Recognition of a DUF5071 domain-containing protein by a nanobody

The surface covered by this nanobody is built from helices and loops of its target, a DUF5071 domain-containing protein from Bacteroidota. It mixes leucines and aromatic rings with polar amides and several glutamates. All structures and binding effects described here are computed, and none has been measured.

Target sequence: MQPQLPKHKGDLEAIADLKNYSYEQVKPIVPELLTWLQDLNWPVAGPIALYLQSIAKHITDDIIAILRGQDEVWKYWLVLVFGTNATAPIDPKLLAEFKRIATQPTKAEIAEETQELALEVIKKTKT

Starting nanobody sequence: EVQLVESGGGLVQAGGSLRLSCVASGIIIEDNIMAWYRQPPGNERDWVATIAGDATRYADSVKGRFTVSRDNAKNTLYLQMNSLEPEDTATYYCWDVYRSIWGQGTLVTVSS

Modelled complex:
């Protein structure tokens, strides 16, 4: 059985079995799964985020690519999910990007409050 | 399994304050991303606020007037609403982001 993408923001049925797939099975669709985290207020976004956390160590580069991109709201939600709400130790490459946002933010990252979020991530990891 | 029960709604005069509560069972609020939504009469649900860990985020229409918080010991999410306006009249819903689960809602009516 192949993992499926949602057809719309509320398509919970399409992703009901997502939690049962390994990284190897979802690898081709990880970039598209990440697009559903552009707004965590979408009904499908939370369940997808929860799943992606379980494979976070495998998708670090995909996450970093978004954090270096131009979609400021998407970046905020990724720092929240993979930083603030991280369930396992954060990969050093990803943590370095959170540190960059915390200490050398862009104007847009400040305006979106993503810097504030990254500062909290750094504070938690020091303790 | 997972249940979210909102309470604290009612009738309040414009300029007044109200505190909503959302008691959770089957999840630990501290470990989740939680949100408040509202549905004005005859309209769609609108996002109000989100809390995850110590991070909070608000819709522009409520910034400075509403505060989301939680009591981890009671596994309860709160929404403190100040300087209420008639436009805040809505059914307010608690939402567990990760499980995409809503509560039943609590009605807030703000009279002019």
């Amino acid at each position: 059985m192949q993992p499926q993408l949602p057809k719309h923001k509320g398509d919970l049925e399409a992703i009901a079995d997502l939690k049962n797939y390994s990284y190897e099975q979802v690898k081709p669709i990880v970039p598209e799964l990440l697009t559903w985290l552009q707004d965590l207020n979408w009904p499908v976004a939370g369940p997808i985020a929860l799943y992606l956390q379980s494979i976070a160590k495998h998708i670090t580069d995909d996450i970093i690519a978004i954090l270096r991109g131009q979609d400021e709201v998407w970046k905020y939600w990724l720092v929240l999910v993979f930083g603030t709400n991280a369930t396992a130790p954060i990969d050093p490459k990803l943590l370095a990007e959170f540190k960059r946002i915390a200490t050398q933010p862009t104007k847009a990252e400040i305006a979106e409050e993503t810097q504030e979020l990254a500062l909290e991530v750094i504070k938690k990891t020091k303790t | 399994e997972v249940q979210l029960v909102e309470s604290g709604g009612g009738l309040v005069q414009a300029g007044g304050s109200l505190r909503l509560s959302c008691v959770a069972s089957g999840i630990i609020i501290e470990d989740n991303i939680m949100a408040w939504y509202r549905q004005p009469p005859g309209n769609e649900r609108d996002w109000v606020a989100t809390i995850a860990g110590d991070a909070t985020r608000y819709a522009d229409s409520v910034k400075g007037r509403f505060t989301v918080s939680r009591d981890n010991a009671k596994n309860t999410l709160y929404l403190q609403m100040n300087s209420l306006e008639p436009e805040d009249t809505a059914t307010y819903y608690c939402w567990d982001v990760y499980r995409s689960i809503w509560g039943q809602g609590t009605l807030v009516t703000v009279s002019s």

Residues are numbered sequentially along each chain, without an antibody numbering scheme. In the starting model, I33 of the binder's CDR1 and A52 of CDR2 rest against target L80. Also in CDR2, R57 pairs with target E112, and D54 lies near target E120. Framework residues Y37 and W47 meet target N41. In CDR3, W95 and V97 cover target L40, Y98 lies against target G46, A49, L50 and N85, and S100 touches target L12 and P47. Each design is made from, and compared with, the parent sequence, meaning the best one so far.

1. The design carries D31L + N32T + R57K. Predicted outcome: a gain of affinity. CDR1 positions 31 and 32 only graze target N85, before and after. In CDR2, lysine keeps arginine's contact with target Y76 and its salt bridge and backbone hydrogen bond to E112, gives up W77, and adds a salt bridge to E113. Binder W95 loses its packing against target N41. Pairing with both glutamates may help, though the three replacements cannot be judged separately. All enter the parent sequence.

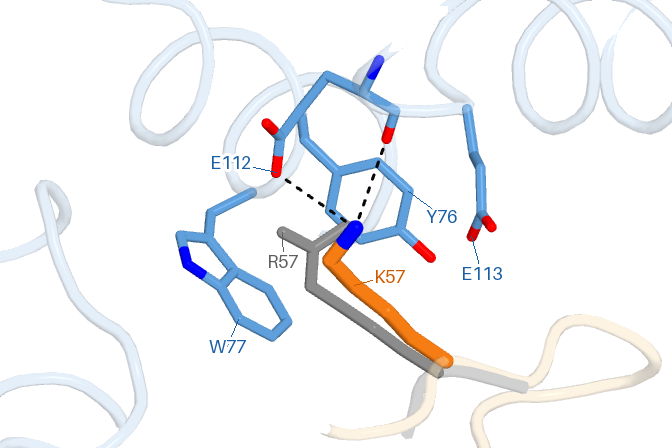
R57K, with the old side chain in gray, the new one in orange, and target Y76, W77, E112 and E113 in blue. Here and below, any dashes link polar atoms that lie close in one sampled model; the text goes by what most predictions agree on, which may be fewer bonds.

2. Computed binding verdict for T56P in the binder: worsened. This CDR2 threonine brushes target Y76 and E113, whereas proline makes no lasting contact, and binder Y37 loses its hydrogen bond to the backbone of target N41. Proline restricts the backbone and lacks an amide hydrogen, so it may disturb the segment that presents K57. The parent sequence stands.

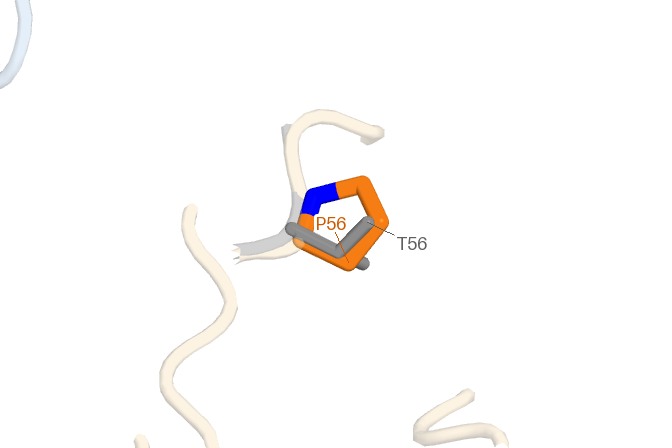
T56P, with no target residue near enough to be drawn.

3. When T50H is introduced into the parent sequence, predicted binding improves. Threonine at this CDR2 position packs only against target W77. Histidine touches both W77 and Y76 and forms a hydrogen bond to Y76, suggesting that a polar ring suits this aromatic pair. Elsewhere, binder K57 gains packing against target E113 and binder W95 regains target N41, although binder Y37 loses its bond to the N41 backbone. H50 is carried forward.

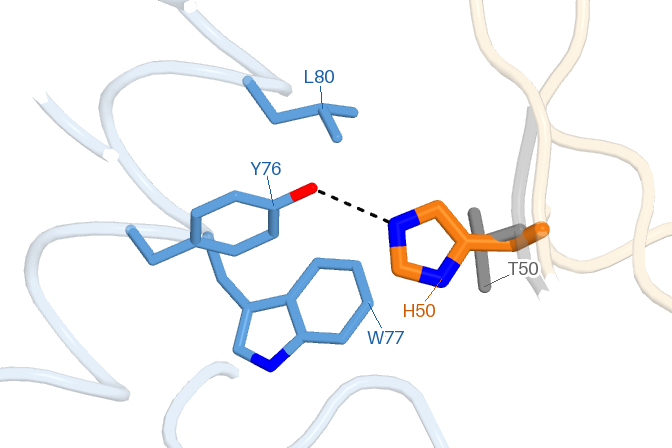
T50H beside target Y76, W77 and L80.

4. The design carries H50T + A52G + S100N. Predicted outcome: a loss of affinity. Returning to threonine removes position 50's contacts with target Y76, and glycine at 52 gives up close packing against target L80. In CDR3, N100 only skims target L12, P43 and P47, which serine engages directly. Binder K57 also stops packing against target E113. Any of these losses could contribute, and the set is not kept.

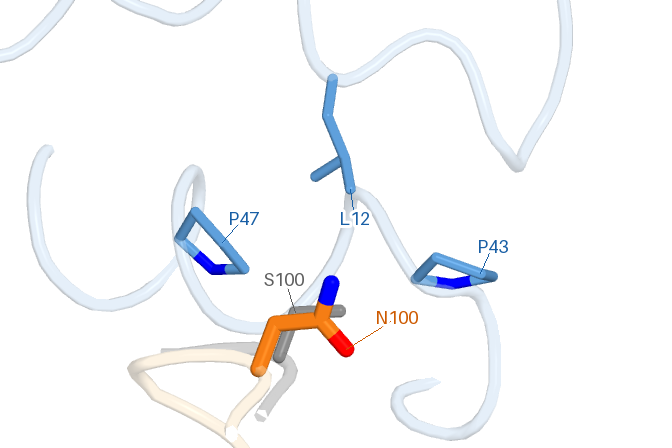
S100N with target L12, P43 and P47.

5. Computed binding verdict for A52H + K57N + V97N: greatly worsened. The model cannot place this binder reliably, so only the former contacts are known: binder A52 with target L80, K57 with the acidic loop at target E112, and V97 with target L40. Crowding, a lost charge pair and a polar amide facing leucine are all possible causes. The parent sequence is unchanged.

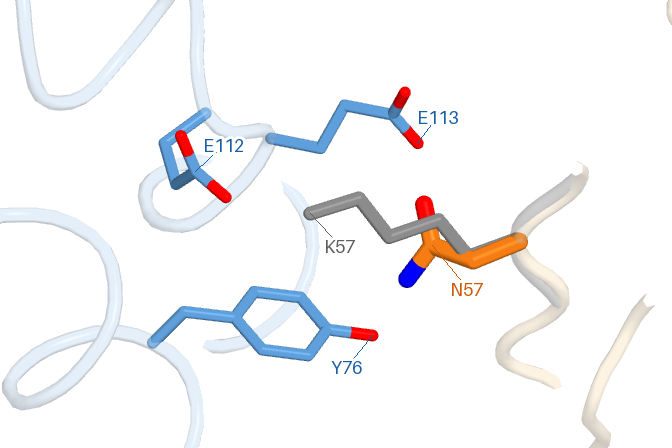
K57N near target Y76, E112 and E113, with the variant laid onto the parent's pose.

6. With G53L introduced into the parent sequence, predicted binding is essentially unchanged. The CDR2 glycine has only a glancing contact with target N85, while leucine reaches target T84. Laying a hydrophobic side chain against this small polar residue apparently brings little net benefit, and G53 stays.

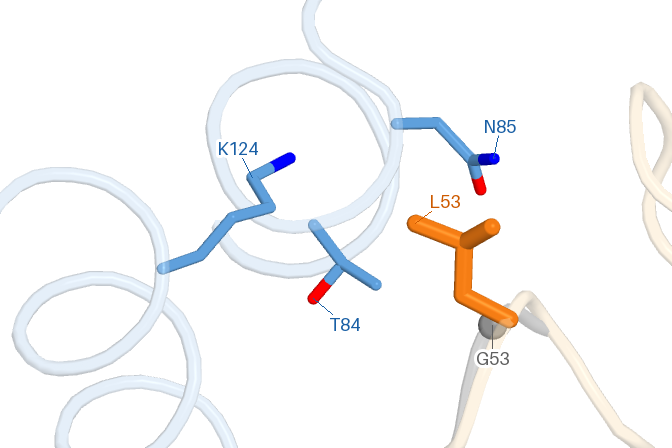
G53L near target T84, N85 and K124.

7. The design carries I33H + G53S + D54N. Predicted outcome: a large loss of affinity. In CDR1, histidine leaves isoleucine's partner, target L80, for L40 and W77. Binder S53 makes only faint contacts, and N54 removes the negative charge near target E120. Binder Y98 also loses touch with target A49. Disrupted hydrophobic packing may outweigh any relief of repulsion, but no replacement is isolated. None is retained.

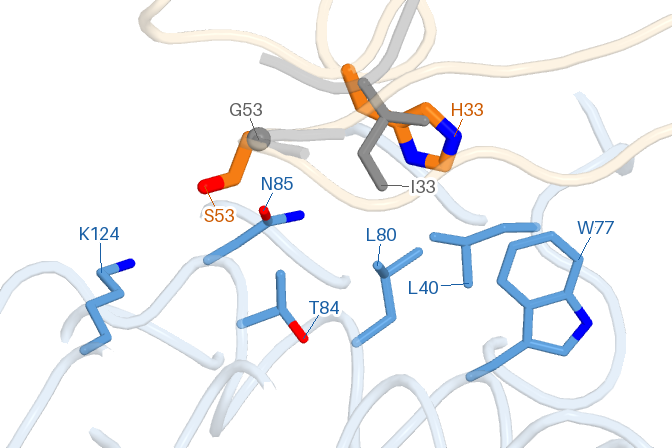
I33H + G53S among target L40, W77, L80, T84, N85 and K124.

8. Computed binding verdict for D54L + Y98W + S100T: much worse. Binder L54 now leans on target E120. In CDR3, tryptophan covers much of tyrosine's site but lacks its hydrogen bonds to target Q53 and N85. Binder T100 keeps target P47 while losing L12 and the bond to the P43 backbone, and binder K57 no longer packs against target E113. Extra bulk seems a poor exchange for these hydrogen bonds, and the parent sequence stands.

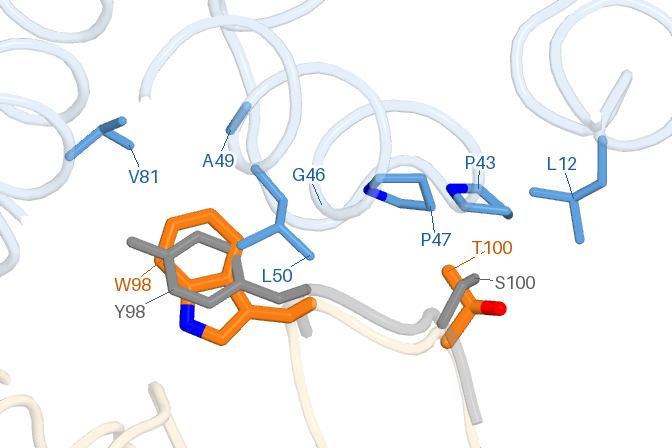
Y98W + S100T with target L12, P43, G46, P47, A49, L50 and V81.

9. When I33E + Y98D + S100Y is introduced, predicted binding is greatly weakened. The binder adopts a different pose, in which Y100 takes over the site of Y98, including the hydrogen bonds to target Q53 and N85. Binder E33 loses target L80, and D98 hardly reaches the surface. The site appears to attract a tyrosine, but supplying one from another position does not compensate for the other changes. The design is set aside.

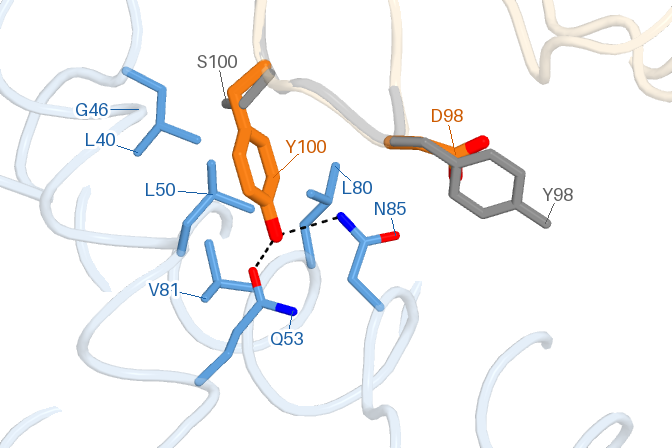
Y98D + S100Y near target L40, L50, Q53, L80 and N85, with the old binder laid onto the new pose.

10. The design carries K57L alone. Predicted outcome: a large loss of affinity. Leucine preserves this CDR2 position's packing against target Y76 and E113, but loses both the salt bridge to E112 and the hydrogen bond to its backbone. Since the packing partners stay the same, lysine's value probably lies in its charged, hydrogen-donating tip. K57 remains.

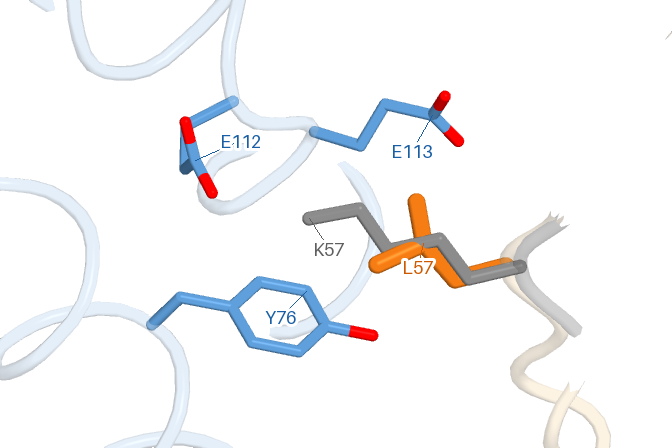
K57L beside target Y76, E112 and E113.

11. Computed binding verdict for I29L + A52G + S100N: improved. The contacts do not explain the gain. Position 29 in CDR1 has no persistent partner either way, G52 loosens the contact with target L80, and N100 packs only against target P43. Binder Y37 also loses packing against target N41. Design 4 shares A52G + S100N, which points to H50T as the likely cause of that loss, although I29L also differs between the two. All three replacements join the parent sequence.

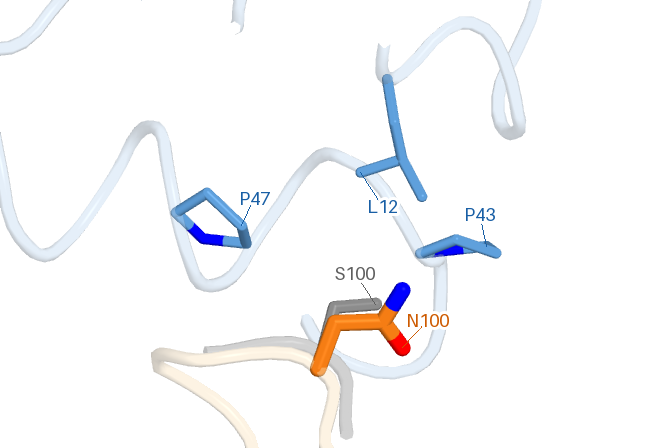
S100N with target L12, P43 and P47.

12. When G52L is introduced into the parent sequence, predicted binding is weakened. Leucine in CDR2 presses against target L80, T84 and N85, which glycine merely brushes, but binder Y98 loses its hydrogen bond to target Q53. Since Y98 also meets target N85, the added bulk may shift the tyrosine from its preferred position. G52 is kept.

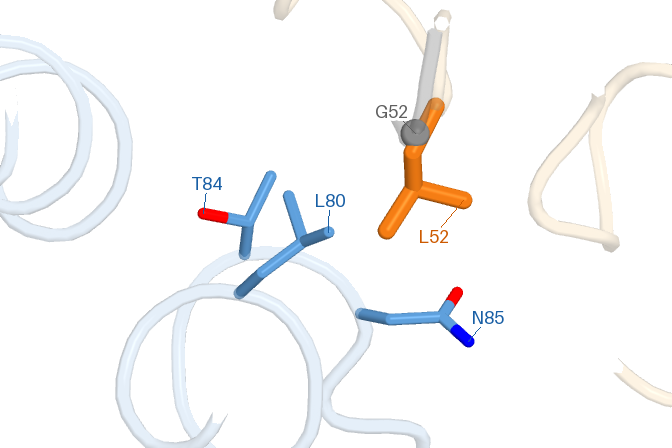
G52L beside target L80, T84 and N85.

13. The design carries H50N + V97G + Y98F. Predicted outcome: a large loss of affinity. Binder N50 scarcely reaches target Y76 and W77, and G97 lets go of target L40. Phenylalanine stays in tyrosine's site but has no hydroxyl to bond with target Q53 and N85. Binder A55 gains target L117, while K57 loses packing against target E113. The cost is plausibly shared among the three weakened sites, and the parent sequence stands.

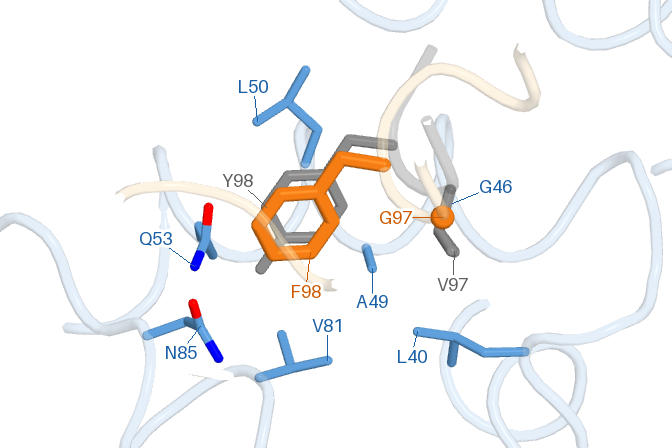
V97G + Y98F with target L40, G46, A49, L50, Q53, V81 and N85.

14. Computed binding verdict for L31V + T32S + Y98R: greatly worsened. No dependable binding geometry emerges. In the parent, L31 and T32 of CDR1 lie at the fringe near target N85, whereas Y98 is closely engaged. Suspicion therefore falls on placing a charged arginine in a largely nonpolar site, though this is not tested alone. Nothing is carried forward.

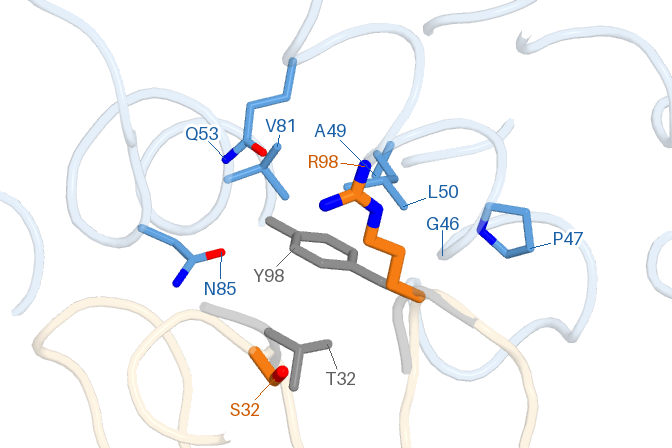
T32S + Y98R near target G46, A49, L50, Q53 and N85, with the variant laid onto the parent's pose.

15. With I33F + H50T + N100S introduced, predicted binding is greatly weakened. The binder's placement is again too uncertain for new contacts to be read. Phenylalanine may fit poorly where I33 meets target L80, and threonine presumably forfeits the bond from H50 to target Y76. Serine at 100, present in earlier parents, is a less likely cause. The parent sequence is unchanged.

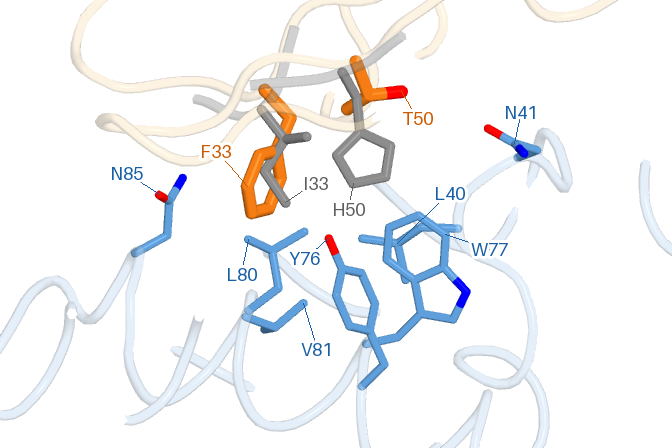
I33F + H50T with target L40, N41, Y76, W77, L80, V81 and N85.

16. The design carries T32S + I33T + Y98S. Predicted outcome: a large loss of affinity. The model finds no convincing arrangement of the complex. Small polar side chains probably cannot replace the packing of binder I33 against target L80, or of binder Y98 against target G46, A49 and L50. These replacements are not kept.

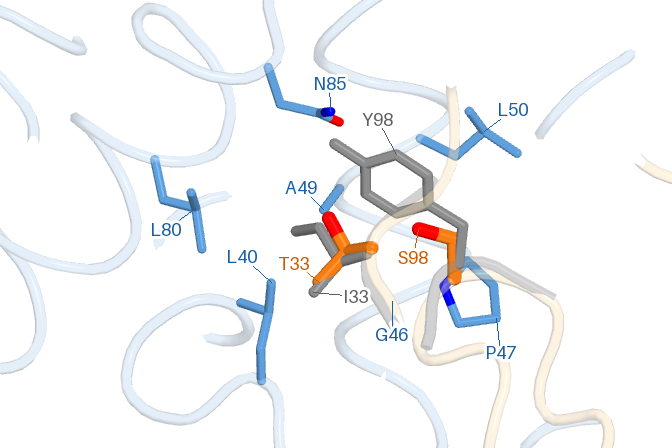
I33T + Y98S near target L40, G46, A49, L50, L80 and N85, with the variant laid onto the parent's pose.

The best overall is design 11, which carries I29L + D31L + N32T + T50H + A52G + R57K + S100N. It is predicted to bind far better than the starting nanobody, and its interface is modelled with confidence.

Final sequence: EVQLVESGGGLVQAGGSLRLSCVASGIILELTIMAWYRQPPGNERDWVAHIGGDATKYADSVKGRFTVSRDNAKNTLYLQMNSLEPEDTATYYCWDVYRNIWGQGTLVTVSS

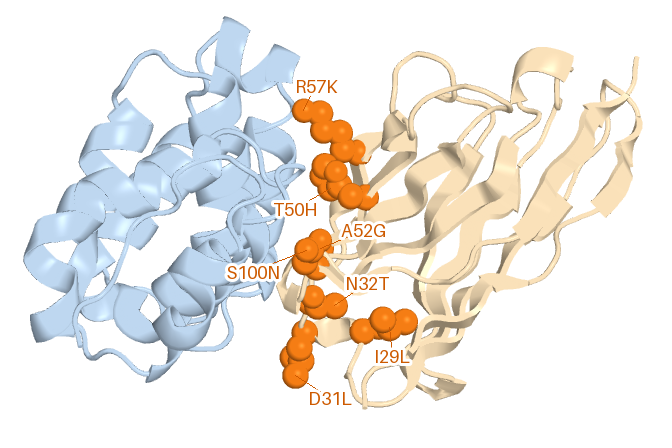
The final complex, with the target in pale blue, the binder in pale orange and the side chains that differ from the start as orange spheres.

For this target, the predictions favor a positive side chain at binder position 57, facing target E112, and a histidine at 50 that packs against target Y76 and W77 and bonds to Y76. Single replacements support both preferences. The predictions also favor tyrosine at 98, whose ring covers the helical surface while it bonds to target Q53 and N85, and aliphatic side chains at 33 and 97 against target L80 and L40. Every design altering these three positions fares far worse, though always with other replacements present. Binder Y37 and W95 at target N41, binder K63 at target E113, and binder N100 at target P43 complete the interface.

The predictions argue against proline at 56, bulk at 52, an uncharged residue at 57, and added packing that displaces hydrogen bonds. Whether removing the charge of binder D54 near target E120 helps remains open, because it is never changed alone. The favored binder keeps position 52 small and offers this surface aliphatic packing, hydrogen-bonding rings and a well-placed positive charge.